# Varying the interface of a minibinder against NusG

The starting design is a 90-residue helical minibinder that rests its third and fourth helices against loops and strands of the transcription termination/antitermination protein NusG. All structures and outcomes here are computed predictions, untested by experiment.

Target sequence: MTEVAEKRFYVLRAVSGKEAKVRELLEAEMKNTNLGQYVSQVVIPTEKIVTQRGGKKVIKERPYLPGYVLVEAALLGDVAHTLRNMPNVIGFLGANKGGEPEPLKRSEVERILGRADQMADSDGVYDMELFVGDVVRIIDGAFANYEASVEEVTPEKQKLRVMVKMFGRKTPLELNYSQVVKE

Starting design: SNARIDRIIQLLRELAPPGDEKAEEIRDLLDQIDGYLNPEAQYVLKMLEQMLRNAKRSKESEAAIQTLFQFIYEMLADMLRKLKEERANQ

Here is the predicted structure of the unmutated complex.
């Protein structure tokens, strides 16, 4: 008969900043105990954060859902209790009154995991605040190595419009955050 | 013809689809400028060549390339007008 229930994605709420420690312990338990028969994945959805360090772009990863650790599991027997009692785990997201964990809907799983794949293929999210009047240096594209003044920003799209002064001419440009650094 | 102008024309061909109107207008301006070259004009052409190489290296979008072509066109048109005025005043 079907002894193994279909695995679903659940959200474990972790102490903020401890998501990686929760994953590390879970992966160790999956390897060293029978928990690996019921839990197949532990996922921390991350985004690339591009920051400027000494005038140079540096890429790092950061959870874009802080405090959330996704697990793909069949919650049979003691599995839910075991997961709930892991160090730095607060509990399951969406647990109802009786303590039963509620799995993520398929559409939510596809959205969260698809966004992670999309962000892995992108230039990342730029941790850079730009304001009208700031001076930036263009580092990519036709106008690389020229300075410009910021005229308009669209932070939600990580775009800006700048004014470059060259040879007595003022030229407006539309740029992405990836093409500039603050001076 | 001037070697730098030839290189610029080749870069325009590589960045634009065949028959692009702005690229053809730029090429016509470059042919005319070839007859009026002075040191300042050669410096401007050097800068424009570098801008086109940067655009190629960065694989700029079609919209960004058209913005660059508009800038180059305006720059060369203004430069040609000034060069003609200088010769007329000599």
């Amino acid at each position: 008969m079907t002894e193994v229930a279909e695995k679903r994605f659940y959200v474990l709420r972790a102490v903020s900043g401890k998501e990686a420690k929760v994953r590390e312990l879970l992966e160790a338990e999956m390897k060293n105990t029978n928990l690996g028969q019921y839990v197949s994945q532990v996922v921390i959805p991350t985004e690339k954060i591009v920051t400027q360090r000494g005038g140079k772009k540096v890429i790092k990863e950061r959870p874009y859902l802080p405090g959330y650790v996704l697990v793909e599991a069949a919650l049979l027997g003691d599995v839910a209790h075991t997961l709930r009692n892991m160090p730095n785990v607060i509990g399951f997201l969406g647990a109802n009154k009786g303590g039963e964990p509620e799995p993520l809907k398929r559409s939510e799983v596809e959205r969260i995991l698809g966004r992670a794949d999309q962000m892995a293929d992108s230039d990342g999210v730029y941790d850079m605040e730009l304001f009208v009047g700031d001076v930036v240096r263009i580092i990519d594209g036709a106008f690389a190595n020229y300075e410009a003044s910021v005229e308009e920003v669209t932070p939600e799209k990580q775009k800006l419009r700048v004014m470059v002064k060259m040879f007595g001419r003022k030229t407006p440009l539309e740029l992405n955050y990836s093409q500039v650094v603050k001076e | 013809s001037n070697a730098r102008i030839d290189r610029i024309i080749q870069l325009l061909r590589e960045l634009a689809p065949p028959g692009d109107e702005k690229a053809e207008e730029i090429r016509d301006l470059l042919d005319q400028i070839d007859g009026y070259l002075n040191p300042e004009a050669q410096y401007v052409l050097k800068m424009l060549e570098q801008m086109l190489r940067n655009a190629k290296r960065s694989k700029e979008s079609e919209a960004a390339i058209q913005t660059l072509f508009q800038f180059i066109y305006e720059m060369l048109a203004d430069m040609l007008r000034k060069l003609k005025e200088e010769r007329a005043n000599q």

Residues numbered up to 90 below belong to the binder, and all higher numbers belong to the target. On helix 3, Y43, V44 and M47 gather around target F167, while M51 meets F143 and M166. N54, A55, S58 and the loop residue E60 hold the target loop from D140 to A142. On helix 4, L68 and F71 lie against F143, M75 reaches F167 and R169, and E74 forms a salt bridge with R169.

Each variant is made from the working design, the best so far, and compared with it.

## M47->F + T67->G + D78->E

M47 lies against target Y146 and F167, while T67 and D78 only graze L173 and R169, respectively. M47->F + T67->G + D78->E appears to impair predicted binding.

No reliable pose emerges. A rigid ring may fit poorly at 47, or glycine may loosen helix 4, but their effects cannot be separated. The starting design stays.

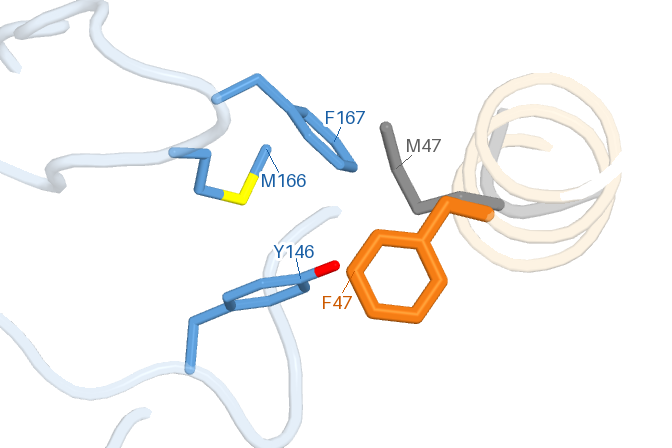
M47->F beside target Y146, M166 and F167, with the old side chain in gray, the new one in orange and target residues in blue. In every panel, a dashed line is a polar contact in that particular model; the text follows the consensus of the predictions, so the two can differ.

## Y43->W + S58->R + F71->K

Y43 touches target F167, S58 hydrogen-bonds to D140 and the G141 backbone, and F71 covers F143, M166 and T171. When Y43->W + S58->R + F71->K is modeled, the complex is greatly destabilized.

The binder cannot be placed with confidence, and the variant is dropped. Lysine would bring charge onto a largely nonpolar patch, and arginine is probably too long to reproduce serine's hydrogen bonds.

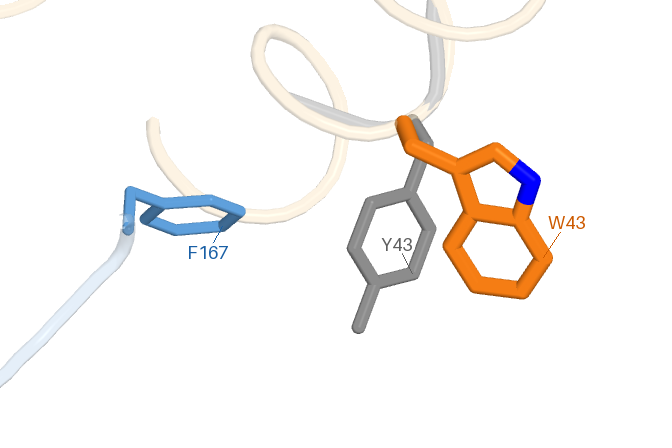
Y43->W near target F167, with the variant laid onto the earlier design's pose.

## F71->W

This mutation enlarges the ring that sits on target F143, M166 and T171. With F71->W alone, predicted binding worsens.

The new contacts are uncertain, but the result suggests that being aromatic is not enough here: the larger indole may not fit where phenylalanine does. F71 is kept.

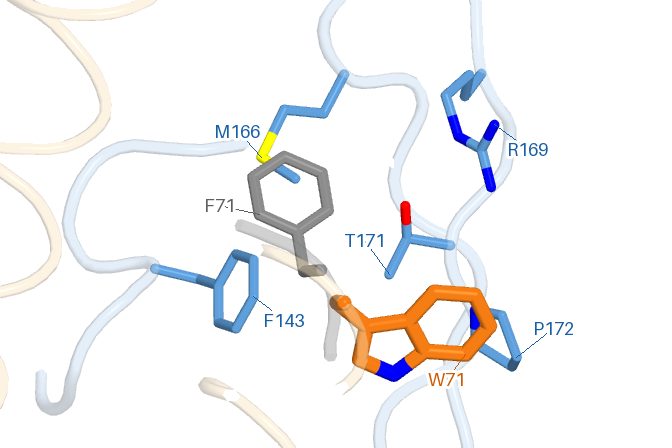
F71->W among target F143, M166, R169, T171 and P172.

## M51->Q + A55->G + E60->Q

M51 contacts target F143 and M166, A55 touches A142, and E60 lies against G141 while hydrogen-bonding to the A142 backbone. The modeled interaction of M51->Q + A55->G + E60->Q loses much strength against the working design.

No dependable pose results, and the variant is set aside. Glutamine would put a polar amide into a hydrophobic contact, while glycine removes a methyl group and favors helix less than alanine does.

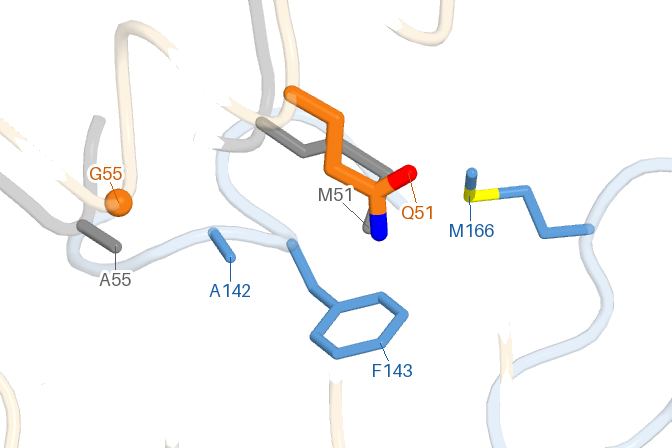
M51->Q and A55->G with target A142, F143 and M166.

## M51->L

Here a branched hydrophobe replaces the methionine lying on target F143 and M166. M51->L is predicted to be an affinity-neutral change.

Leucine keeps both partners and adds Y146. Elsewhere, N54 gains a hydrogen bond to the A142 backbone, S58 settles against G141, and D78 forms a salt bridge with R169. Leucine seems an adequate substitute, though the contacts do not explain why these additions bring no benefit. M51 stays.

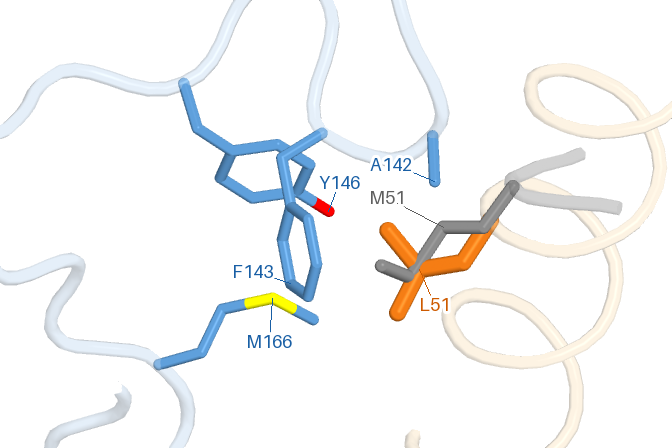
M51->L facing target A142, F143, Y146 and M166.

## V44->W + N54->M + E74->L

V44 touches target F167, N54 touches A142, and E74 pairs with R169. Were the binder to take on V44->W + N54->M + E74->L, the expected result would be a large loss of binding.

With no trustworthy pose, the cause is open. Tryptophan may crowd F167, and methionine lacks an amide to offer the target loop. None of these mutations is kept.

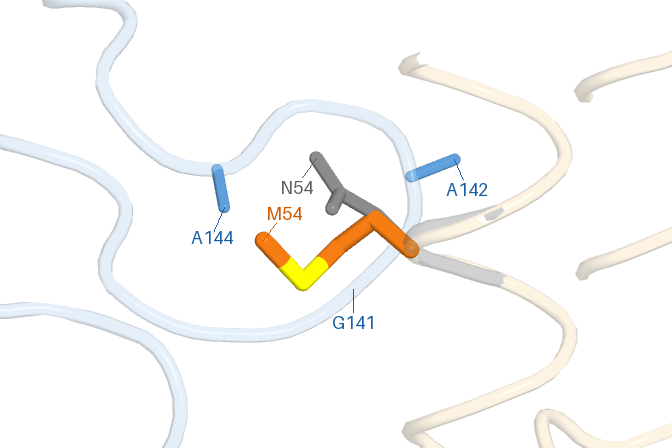
N54->M near target G141, A142 and A144, with the variant superimposed on the earlier design's pose.

## M51->Y + E60->M + M75->E

M51 rests on target F143 and M166, E60 holds G141 and the A142 backbone, and M75 meets F167 and R169. M51->Y + E60->M + M75->E appears to impair predicted binding severely.

The binder's position is unresolved, and the working design stands. Tyrosine may be too bulky at 51, methionine cannot match a carboxylate's hydrogen bonding, and glutamate would place charge beside F167.

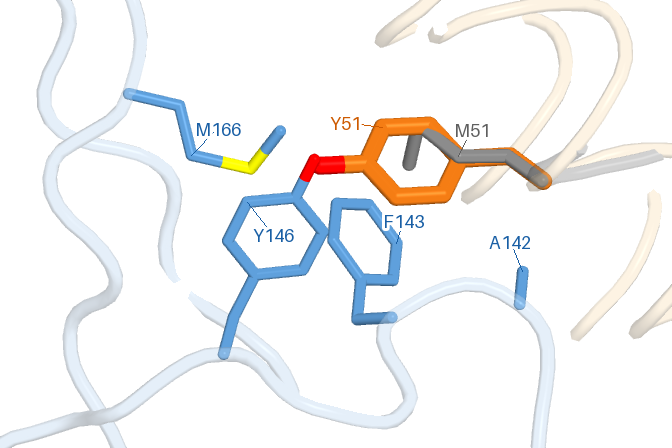
M51->Y with target A142, F143, Y146 and M166, overlaid on the earlier design's pose.

## N54->F + A55->L + L68->F

All three original residues touch target A142, and L68 also reaches F143. When N54->F + A55->L + L68->F is modeled, the complex is strongly destabilized.

No convincing arrangement is found, and the variant is discarded. Every replacement is larger, so together they probably overfill the space around the target loop.

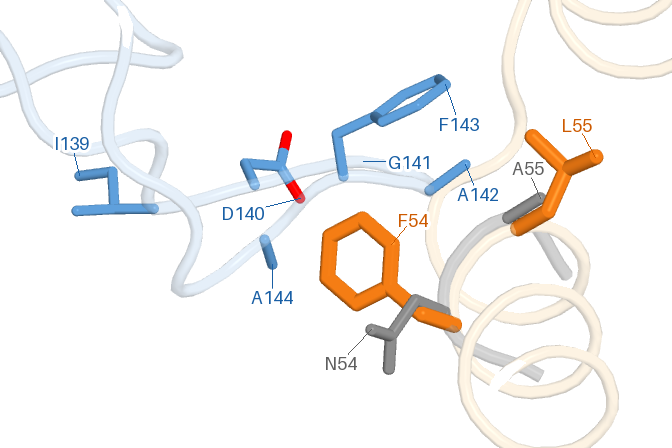
N54->F and A55->L along target I139 to A144, with the variant laid onto the earlier design's pose.

## T67->L

T67 lies at the edge of the interface, just brushing target L173. With T67->L, computed binding worsens.

Leucine might seem a natural partner for another leucine, but no reliable pose supports that pairing, and the faint original contact does not explain the loss. T67 remains.

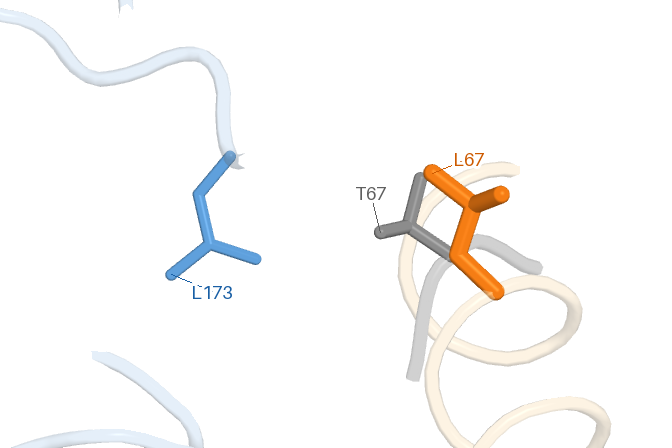
T67->L beside target L173.

## M47->I

M47 spans target Y146 and F167, and isoleucine is a shorter, branched replacement. The modeled interaction of M47->I gains strength over the working design.

I47 keeps F167 and gives up Y146, so the gain does not come from touching more residues at this position. A compact side chain may fit F167 better, or lose less freedom on binding than flexible methionine. M47->I enters the working design.

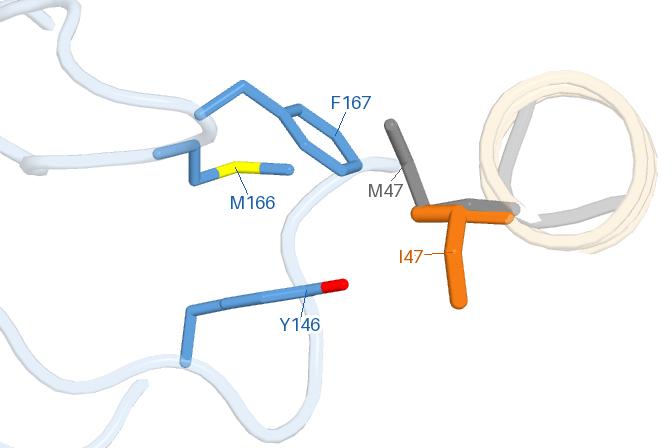
M47->I with target Y146, M166 and F167.

## A55->G + L68->I + D78->H

In the updated working design, A55 touches target A142, L68 meets A142 and F143, and D78 forms a salt bridge with R169. A55->G + L68->I + D78->H is predicted to reduce affinity sharply.

The pose is uncertain, and the variant is dropped. Histidine would forfeit the charge pair, while glycine and isoleucine may disturb both the helices and their fit around A142.

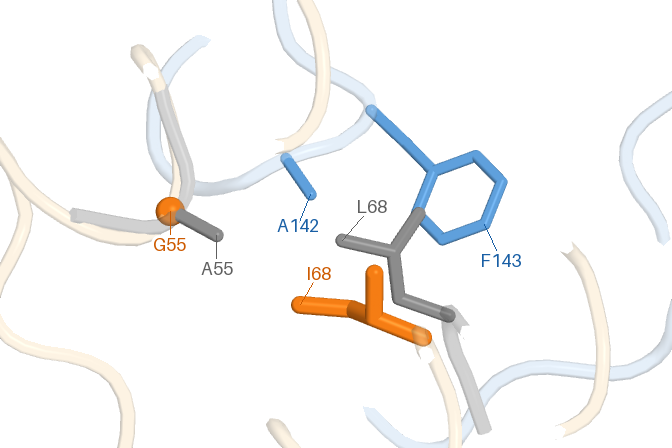
L68->I and A55->G around target A142 and F143.

## A55->F + E60->Y + L68->E

A55 and L68 flank target A142, E60 hydrogen-bonds to its backbone, and L68 also contacts F143. Were the binder to adopt A55->F + E60->Y + L68->E, predicted binding would fall steeply.

No clear placement survives. The rings may crowd the loop, and glutamate would bury charge against F143. The working design is unchanged.

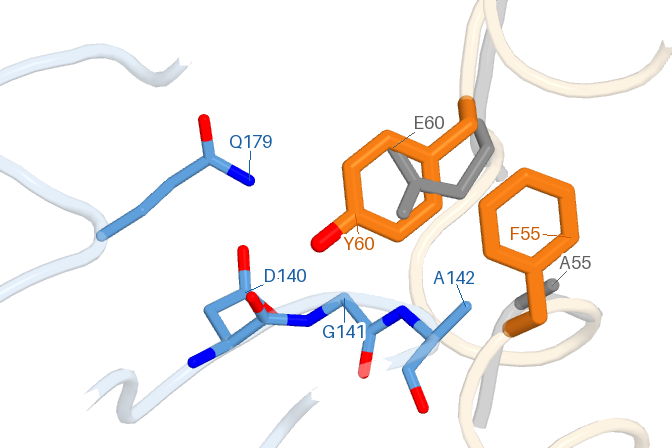
E60->Y and A55->F near target D140, G141, A142 and Q179, superimposed on the earlier design's pose.

## M51->L alongside I47

With I47 in place, M51 touches target A142, F143 and M166. M51->L appears to have essentially no effect on predicted binding.

Leucine trades A142 for Y146, N54 gains a hydrogen bond to the A142 backbone, and S58 and E60 settle against G141. The two hydrophobes again seem interchangeable, and M51 stays.

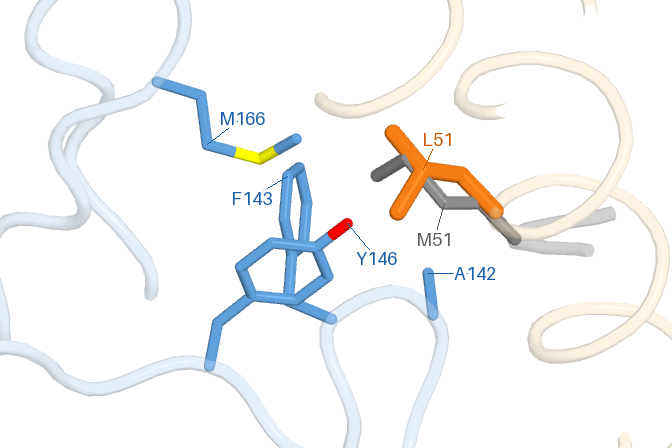
M51->L among target A142, F143, Y146 and M166.

## L12->V + M51->L + E74->G

L12, on helix 1, has no lasting target contact. M51 touches A142, F143 and M166, and E74 now hydrogen-bonds to R169 through its own backbone. L12->V + M51->L + E74->G is predicted to be an affinity-enhancing change.

L51 meets F143, Y146 and M166, and N54, S58 and E60 gain the same loop contacts as with M51->L alone. G74 keeps the backbone hydrogen bond, and V12 remains off the interface. Since M51->L alone is neutral, the gain presumably involves V12, G74 or the combination, in a way the contacts do not reveal. All three are carried forward.

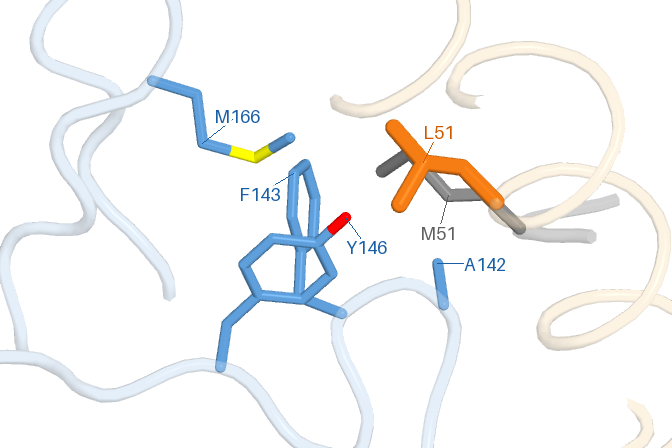
M51->L against target A142, F143, Y146 and M166.

## V44->E + I47->R + G74->Y

V44 and I47 both lie against target F167, and the G74 backbone hydrogen-bonds to R169. When V44->E + I47->R + G74->Y is modeled, the complex is heavily destabilized.

No credible pose remains, and the variant is set aside. Surrounding F167 with charged side chains probably removes its hydrophobic seat, although tyrosine at 74 may also contribute.

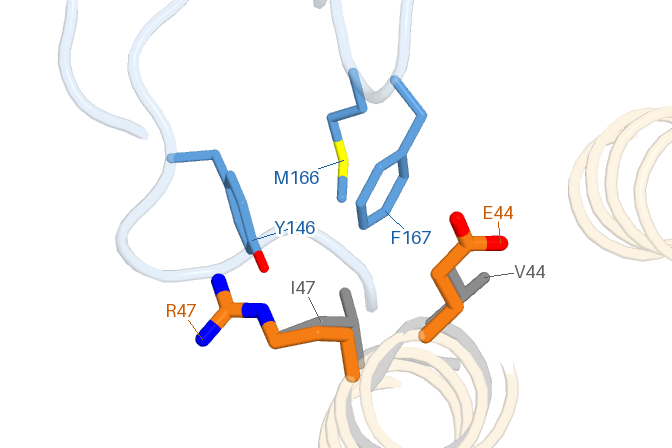
I47->R and V44->E near target Y146, M166 and F167, overlaid on the earlier design's pose.

## E60->D + E62->P + M75->T

E60 touches target G141 and hydrogen-bonds to the A142 backbone, E62 makes no persistent contact, and M75 meets F167 and R169. With E60->D + E62->P + M75->T, predicted binding improves.

D60 preserves the loop contacts with a shorter side chain, P62 stays off the interface, and T75 keeps only F167. F71 now reaches F167 as Y43 leaves it. Aspartate may steady the binder's loop, proline may suit the start of helix 4, and threonine may let F167 settle toward F71, but none is tested alone. All three are kept.

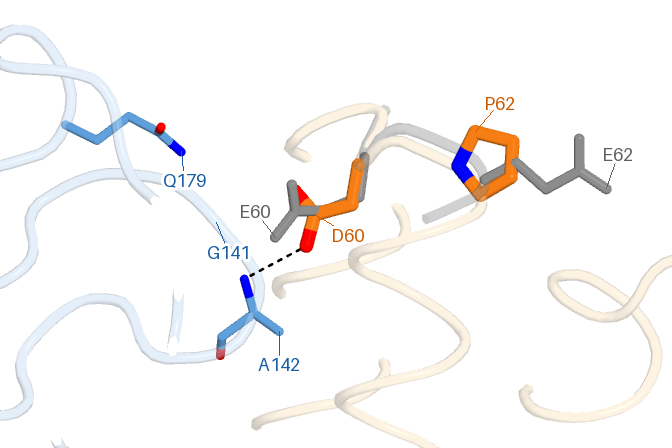
E60->D and E62->P near target G141, A142 and Q179.

## The resulting design

The best design overall carries L12->V + M47->I + M51->L + E60->D + E62->P + E74->G + M75->T. Its predicted binding is far better than the starting design's, and its interface is modeled with confidence.

Final sequence: SNARIDRIIQLVRELAPPGDEKAEEIRDLLDQIDGYLNPEAQYVLKILEQLLRNAKRSKDSPAAIQTLFQFIYGTLADMLRKLKEERANQ

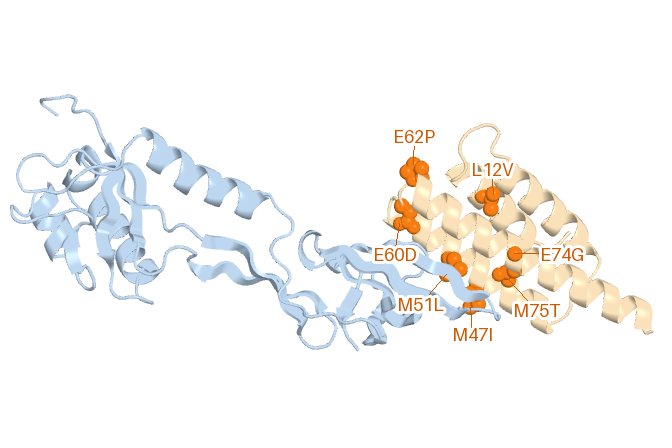
The whole final complex, with the target in pale blue, the binder in pale orange and side chains that differ from the start as orange spheres.

## What NusG wants from a binder

The predictions favor a closely fitted nonpolar surface over target F143, Y146, M166 and F167. Compact V44, I47 and T75 surround F167, leucine or methionine at 51 covers F143, and L68 meets A142 and F143. F71 spans F143, M166, F167, R169 and T171. Single mutations support isoleucine over methionine at 47, phenylalanine over tryptophan at 71, and threonine over leucine at 67.

Around the target's D140 to A142 loop, the favored side chains are small or polar: alanine at 55, with N54, S58 and D60 supplying hydrogen bonds. An acid at 78 pairs with R169, while position 74 can do without one.

The predictions argue against bulky residues around A142, and against charge at 44, 47, 68, 71 or 75, where the binder faces aromatic rings. These cautions come from combined mutations, so they describe patterns to avoid without fixing the cost of any one substitution.